# Designing a minibinder for a Streptomyces GNAT family N-acetyltransferase

The target is a GNAT family N-acetyltransferase from Streptomyces.

Target sequence: MGMSVIVAAAQESDAEQIFRLQYLCFQSEAERYGNYRIEALVEPLDSVRASVGRDCVFVARLGDEVVGAVTGRVGEDGTARIGKLCVHPRLQRHGLGARLLLAVERALTTERGASLLRLHTGHRSDLNLRLYRRAGYAAVGDTTVDGVQQIVLEKAAPTGQEYAASA

Starting binder: SPLVFTKEEKEKQGKIFNEMLKLLKEKGFKNMSEEEKAKARVAFRRYPYVGPEKKELLKKVKKLVQ

Predicted structure:
């Protein structure tokens, strides 16, 4: 691969590619857990487009192609919920997930005022669990999403100095 | 682009599409389980290839699974 991957805030023009990437990436999860109601699979393109304008959405681009995406949103209680993290299957295990996660965390904490970062994943999602634990998330409990039990993980929002040291 | 949908991924999506189409024809949408309905909606709404000969079929099946 002669081009580097760039992580950046999503633009509205990325919405269609994010939409297609979500379908590609979340089919395997749907099969693994028997859950075809995953928001990333069932939401229409207009929902993705609206999310890009409203939420903290980041993409990984290889040239003009979106090959990774993540979404975060801060609730009224100051908790940011991170989800829809996906990386093209052929580009997994190259650190893109970690780069996307760091980018959205930075925006959620420094720009949107999040004090707590929260996400969930399936119990058999070993790559995601490794990623989140390496990023400092700790399991705090379980939740049920469409009849599928998931692990809830949390991390206190890092300070501005912590982000500067890791840049 | 080799990073959009590979030949193998397109073949997998085609199999899922045809499986759901067969089930729709055999049971009818209202007789499918909630899990089957959800899977059919994903397969029909998000099928990654739309050629001219499949455009009418996709429009028809999307209507049937709403």
């Amino acid at each position: 691969m002669g081009m580097s991957v760039i992580v950046a805030a999503a633009q509205e023009s990325d919405a269609e590619q994010i939409f297609r990437l979500q379908y590609l990436c979340f089919q395997s999860e749907a099969e693994r857990y028997g859950n075809y109601r995953i928001e990333a699979l069932v939401e229409p393109l207009d929902s993705v487009r609206a999310s890009v304008g409203r939420d903290c959405v980041f993409v990984a681009r290889l040239g003009d192609e979106v090959v990774g995406a993540v979404t975060g949103r801060v609730g009224e209680d100051g908790t940011a919920r991170i989800g829809k993290l996906c990386v093209h299957p052929r580009l997994q295990r190259h650190g893109l997930g970690a780069r996307l996660l760091l980018a959205v965390e930075r925006a959620l904490t420094t720009e949107r005022g999040a004090s707590l970062l929260r996400l969930h994943t399936g119990h058999r999602s070993d790559l995601n669990l490794r990623l989140y634990r390496r990023a400092g998330y700790a399991a705090v409990g379980d939740t049920t999403v469409d009849g599928v039990q998931q692990i809830v993980l949390e991390k206190a929002a890092p300070t501005g100095q912590e982000y500067a040291a890791s840049a | 682009s080799p990073l959009v949908f590979t030949k193998e991924e397109k073949e997998k999506q085609g199999k899922i599409f045809n499986e759901m189409l067969k089930l729709l024809k055999e049971k009818g949408f209202k007789n499918m389980s909630e899990e089957e309905k959800a899977k059919a909606r994903v397969a029909f709404r998000r099928y990654p290839y739309v050629g001219p000969e499949k455009k009418e079929l996709l429009k028809k099946v999307k209507k049937l699974v709403q």

Every structure and binding effect described here is computed rather than measured.

## The binder's N-terminal loop and first helix

Do Pro2→Lys and Glu9→Asp together bring about stronger binding than the starting design offers? Yes, stronger binding is predicted. Asp9, in the first helix, keeps the glutamate's contact with target Leu24 and adds a salt bridge to target Arg90, so the shorter side chain may place its charge better. Pro2 only grazes that arginine, and Lys2 finds no lasting partner.

Nearby, binder Thr6 gains a hydrogen bond to Arg90, while binder Val4 settles against target His88 and takes over from Leu3 against target Glu65. Neither mutation can be credited alone. The pair becomes the template, the design on which further mutations are made.

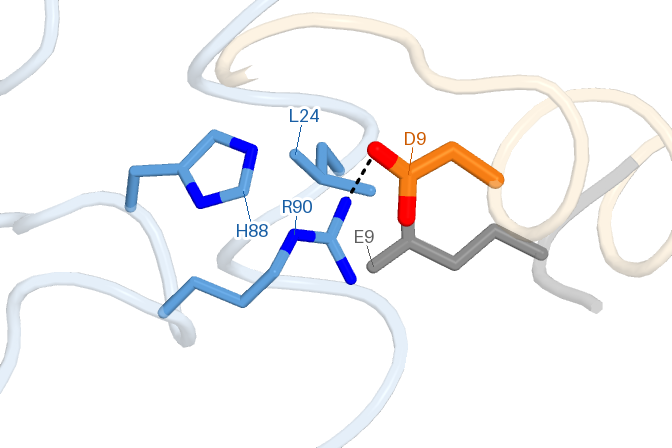
Glu9→Asp beside target Leu24, His88 and Arg90, with the old side chain gray, the new one orange and target residues blue. Only one of the repeated predictions is pictured each time, with dashes for its possible hydrogen bonds; the text follows the consensus of the predictions, so the two can differ.

## The second helix and the target surface around Tyr36

Suppose the binder carried Val42→Ala. Would it become a poorer binder? Yes, a far poorer one, by prediction. Binder Val42, in the second helix, nestles against target Tyr23, Tyr36 and Leu41, and the alanine variant has no reliable docking position. A lone methyl group probably leaves this hydrophobic patch underfilled, so valine stays.

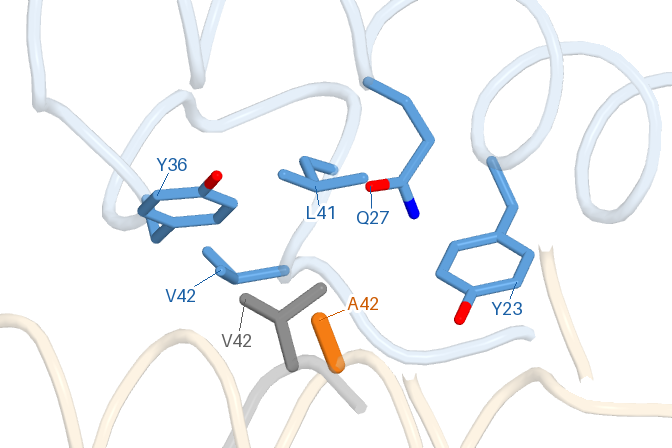
Binder Val42→Ala with target Tyr23, Gln27, Tyr36, Leu41 and Val42.

What happens to affinity when Glu34→Leu is introduced? Predicted affinity falls sharply, and the binder cannot be placed with confidence. Glu34 has a backbone hydrogen bond with target Arg37, which does not readily explain the loss. Its negative charge might suit the arginine's surroundings, but that is an inference. The template keeps Glu34.

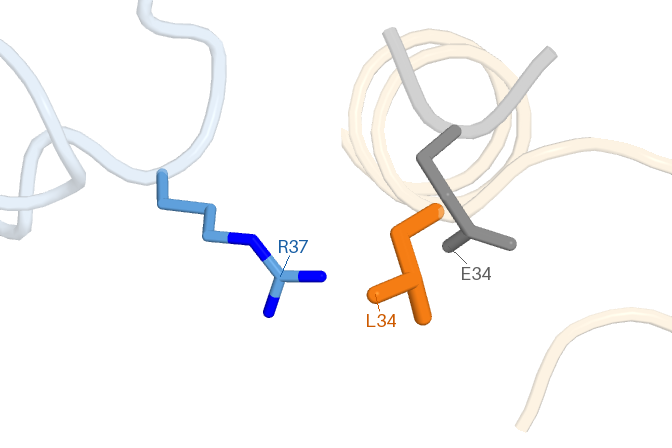
Glu34→Leu beside target Arg37.

Should we expect Glu34→Gln with Ala38→Leu to leave binding intact, or change it? Expect a large change for the worse, with no dependable model of the complex. Glutamine removes the charge near target Arg37, while leucine adds bulk where Ala38 fits against target Tyr36 and Arg37. Either could be responsible, and both are dropped.

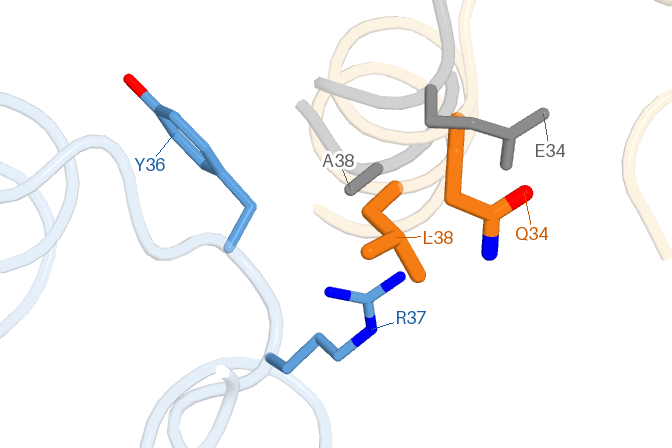
Ala38→Leu and Glu34→Gln with target Tyr36 and Arg37.

After Lys39→Asn, does binding go down? Yes, predicted binding drops steeply, and no convincing bound arrangement emerges. Lys39 lies against target Tyr36. Lysine offers an aromatic ring both a long hydrocarbon stem and a positive tip, and asparagine's lack of these may be the problem. Lysine is retained.

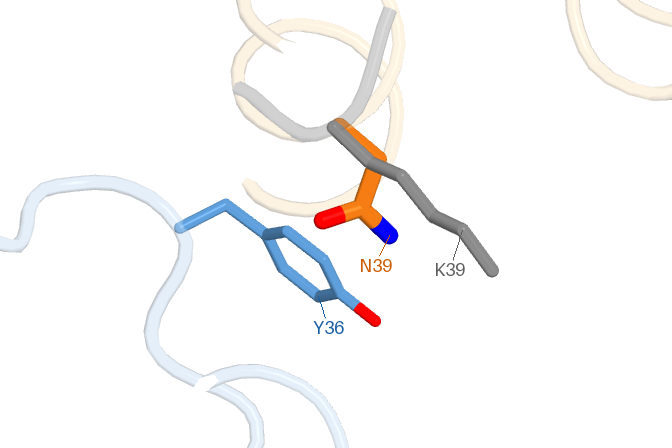
Lys39→Asn near target Tyr36, with the variant laid onto the earlier design's pose.

How is binding affected by Glu35→Lys? Hardly at all, according to the prediction. Glu35 brushes target Gly34, Tyr36 and Arg37, while lysine rests more firmly on Gly34 and Tyr36. The position evidently tolerates a charge reversal, but the extra contact brings no clear benefit, and the template is unchanged.

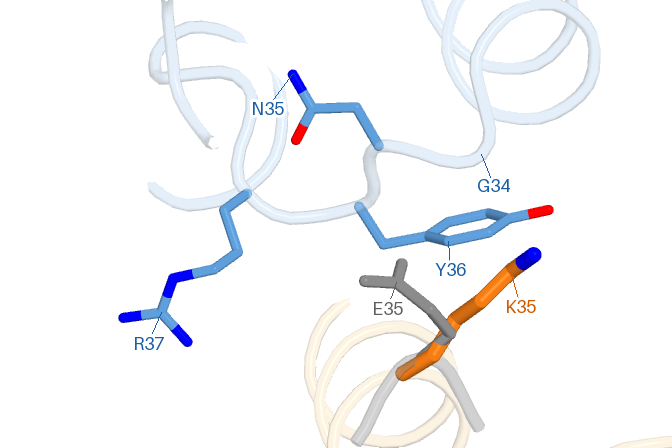
Glu35→Lys with target Gly34, Asn35, Tyr36 and Arg37.

Do Ala38→Gly and Lys39→Glu strengthen binding? No, modelled binding weakens greatly, and the binder's placement becomes uncertain. Glycine removes the methyl group facing target Tyr36 and Arg37 and tends to loosen helices. Glutamate puts a shorter, oppositely charged side chain beside Tyr36. Their effects cannot be separated, and neither is kept.

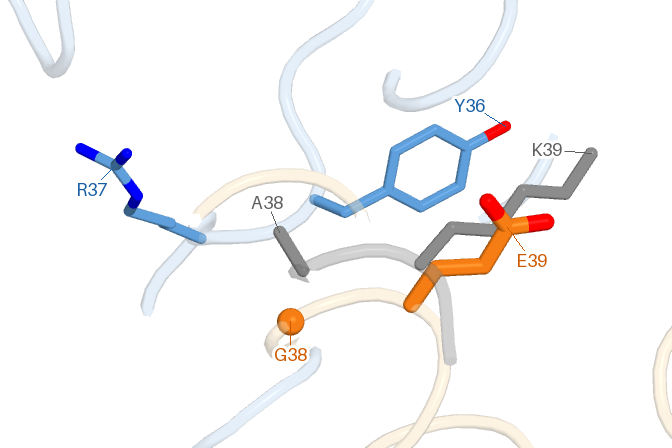
Ala38→Gly and Lys39→Glu beside target Tyr36 and Arg37.

## The second helix and the target surface around Phe19

Suppose Arg46→Ser were present. Would the binder be poorer for it? No, it is predicted to be about as good as before. Arg46 lies against target Phe19, Tyr23 and Leu41 and hydrogen-bonds to the backbone of Phe19, Ala40 and Leu41. Serine keeps only the Tyr23 contact.

Meanwhile the binder's N-terminal loop rearranges: Leu3 meets target Glu65 and His88, and Val4 trades Glu65 for Leu24. That may compensate, or the arginine may contribute less than its contacts suggest. With nothing gained, Arg46 stays.

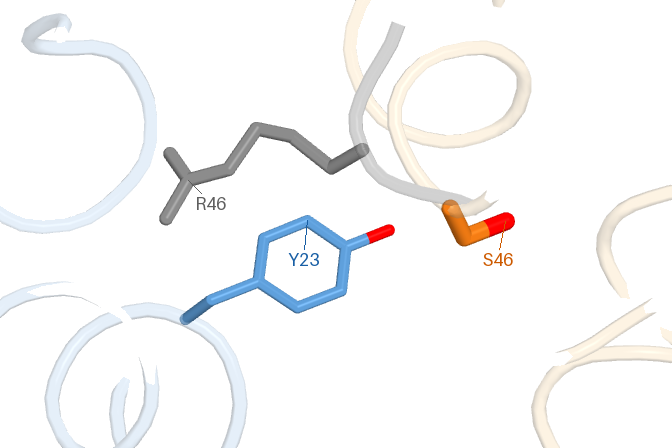
Arg46→Ser near target Tyr23, with the old binder laid onto the new pose.

What happens to affinity with Lys39→Leu and Arg46→Met? Computed affinity falls a long way, leaving no trustworthy pose. Methionine cannot reproduce the arginine's hydrogen bonds to the target backbone, but serine loses those without harm. Suspicion therefore leans toward leucine, whose branched, uncharged side chain may suit target Tyr36 poorly. This trial cannot prove it, and both mutations are set aside.

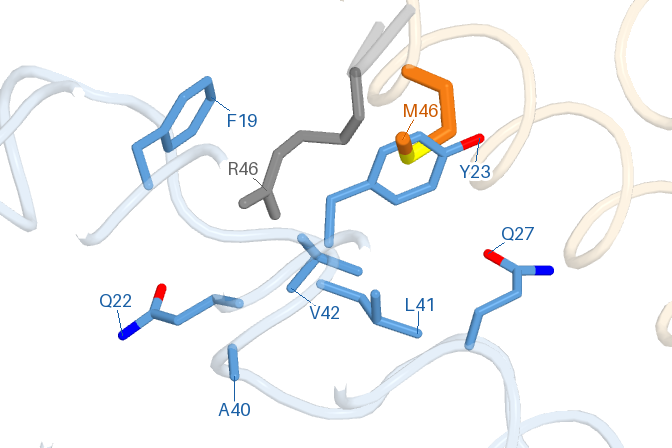
Arg46→Met with target Phe19, Gln22, Tyr23, Gln27, Ala40, Leu41 and Val42, with the variant laid onto the earlier design's pose.

## Contacts with the target's Arg20 helix and flanking loops

Should we expect Leu3→Gln with Glu34→Tyr to preserve binding, or change it? The prediction is a change much for the worse, without a credible docked structure. Binder Leu3 makes only glancing contact with target Leu62 and Glu65. Tyrosine again removes the acid near target Arg37, which makes it the likelier cause, though glutamine is not tested alone. The template stands.

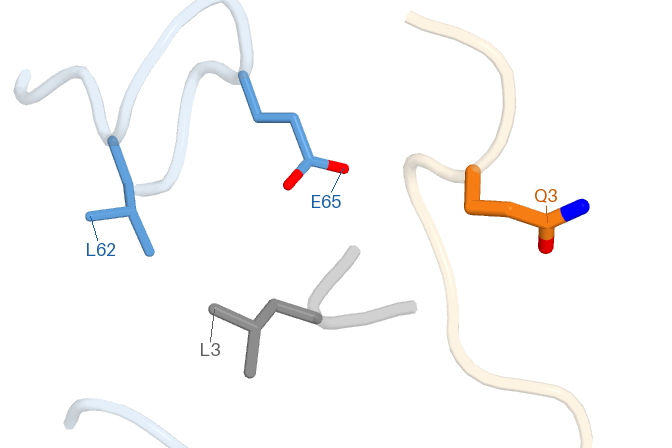
Leu3→Gln near target Leu62 and Glu65, with the variant laid onto the earlier design's pose.

After Phe5→Tyr and Gln13→Phe, does binding go down? No, predicted binding goes up instead. Binder Phe5 leans on target Leu24, whereas Tyr5 lies against target Arg20 and hydrogen-bonds to its backbone. In the first helix, Gln13 touches target Tyr23, while Phe13 covers both Tyr23 and Leu24. An aromatic ring plausibly suits these greasy side chains better than an amide does.

Binder Leu3 also gains contact with target Leu21 and Glu65, while Val4 leaves Glu65 and His88, and Thr6 loses its hydrogen bond to Arg90. The credit belongs to the pair, and both enter the template.

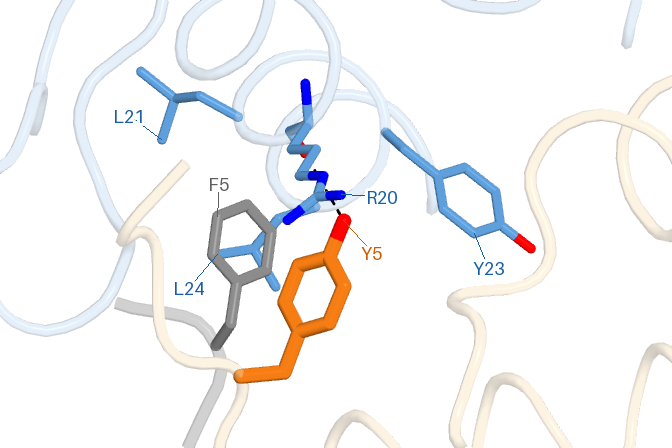
Phe5→Tyr with target Arg20, Leu21, Tyr23 and Leu24.

How is binding affected by Glu34→Pro and Ala38→Glu? Very negatively, in the prediction. Glu38 keeps alanine's contacts with target Tyr36 and Arg37 and adds a salt bridge to Arg37. Pro34 loses the glutamate's by now faint contact with that arginine, and binder Glu35 moves against target Gly34.

Farther off, binder Lys12 loses its salt bridge to target Glu31, and Arg46 its hydrogen bond to the backbone of target Ala40. Proline or the bulkier Glu38 may shift how the helix sits, outweighing the new salt bridge. Neither is carried forward.

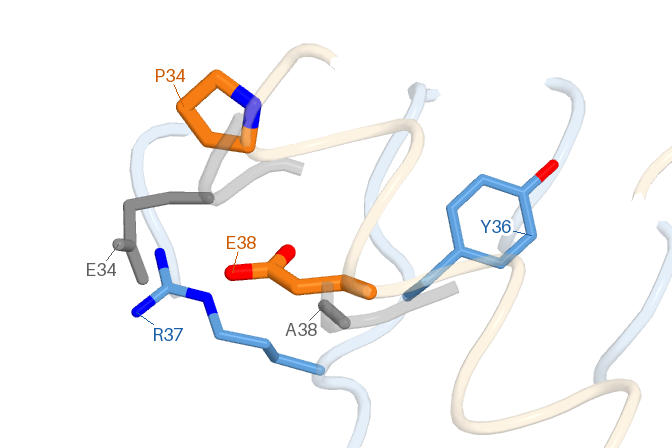
Ala38→Glu and Glu34→Pro beside target Tyr36 and Arg37.

## Binder positions outside the contact surface

Does Val61→Leu bring about stronger binding than the template's? Yes, the computed binding is stronger. Neither residue at this third-helix position has a lasting contact with the target, and binder Leu3 actually loses touch with target Leu21, so contacts do not explain the gain. Leucine favors helices more than valine does and may steady the fold. It joins the template.

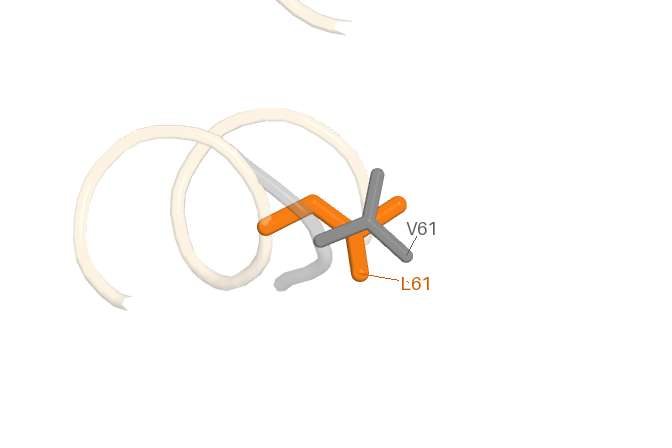
Val61→Leu, with no target residue close enough to draw.

Suppose Tyr47→Gln were present. Would this make a poorer binder? Yes, the prediction is for a much poorer one. Neither side chain engages the target consistently, and neighboring binder Pro48 even gains contact with target Tyr23. The ring may support the binder's own structure around the second helix, though the interface contacts cannot show that. Tyr47 remains.

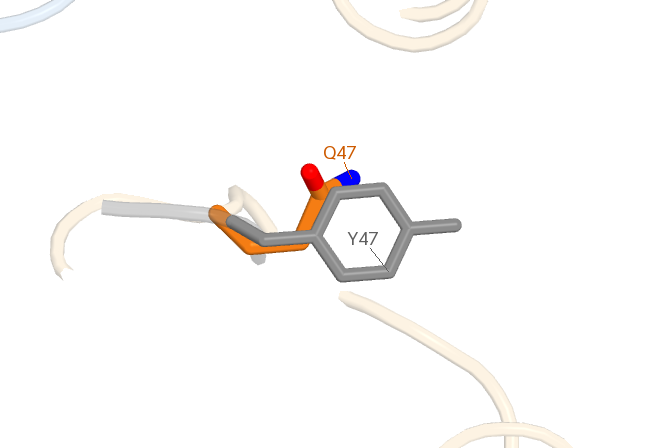
Tyr47→Gln, with no target residue near enough to show.

What happens to affinity when Gln66→Lys is introduced? Predicted affinity falls. The binder's C-terminal residue stays clear of the target in both forms, and the added contact between binder Leu3 and target Arg20 does not account for the decline. Extra positive charge might be unwelcome near an arginine-bearing surface. Glutamine is kept.

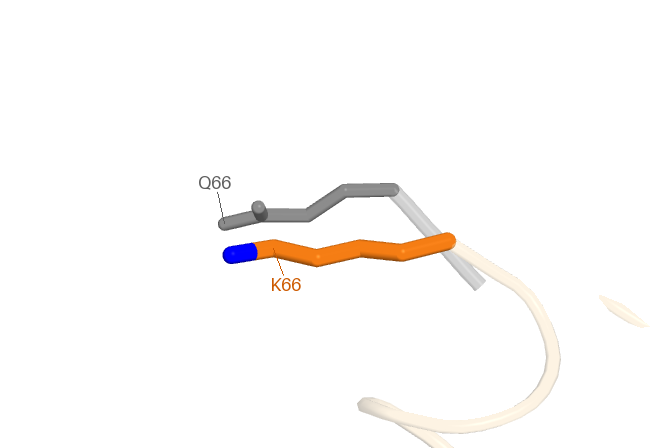
Gln66→Lys, with no target residue within drawing range.

Should we expect Lys59→Glu to leave binding intact, or change it? Expect a change for the better. This third-helix position makes no sustained target contact with either charge, but binder Tyr49 now settles against target Glu16 and Phe19 and forms a backbone hydrogen bond with Arg20. The effect appears indirect, perhaps through the binder's fold or overall charge. Glu59 is adopted.

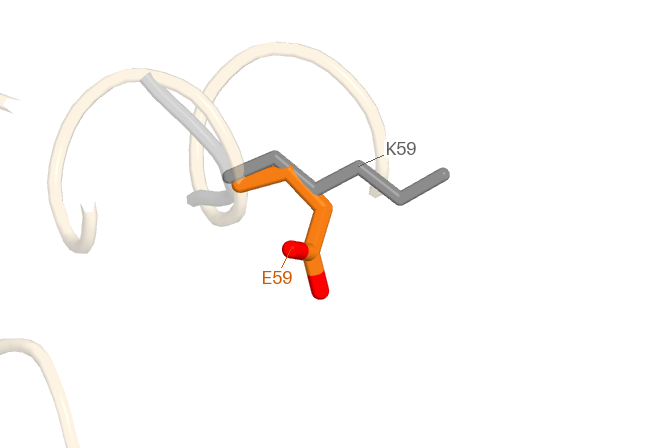
Lys59→Glu, with no target residue close enough to appear.

## The assembled interface

The best design carries Pro2→Lys, Phe5→Tyr, Glu9→Asp, Gln13→Phe, Lys59→Glu and Val61→Leu. It is predicted to bind far better than the starting design, with a confidently modelled interface.

Final binder: SKLVYTKEDKEKFGKIFNEMLKLLKEKGFKNMSEEEKAKARVAFRRYPYVGPEKKELLEKLKKLVQ

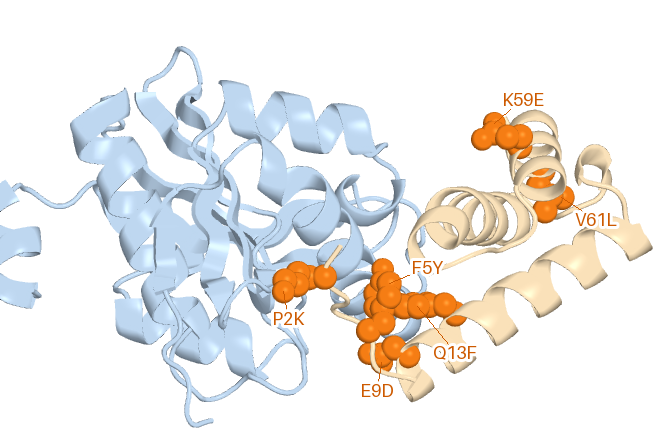
The whole final complex, with the target pale blue, the binder pale orange and side chains that differ from the start as orange spheres.

## What this target wants from a binder

The predictions favor hydrophobic cover for target Tyr23, Leu24 and Leu41. Binder Val42 provides some and fares badly when shrunk to alanine. Aromatic Phe13 and Tyr5, favored as a pair, cover more, with Tyr5 also bonding to the target's Arg20 backbone. Around them, binder Val4 meets target His88, Tyr49 meets Phe19, and salt bridges link binder Asp9 to target Arg90 and binder Lys12 to target Glu31.

Against target Tyr36 and Arg37, the predictions favor keeping the binder's acidic Glu34, small Ala38 and long, positive Lys39. Every variant altering any of them fares much worse, although only positions 34 and 39 are tested singly. Binder positions 35 and 46 are more forgiving, accepting lysine and serine respectively.

Away from the target, the predictions favor Leu61, Glu59 and the ring of Tyr47, and disfavor lysine at position 66. They also caution against judging by contacts alone, since a design can gain a salt bridge and still be predicted to bind far worse.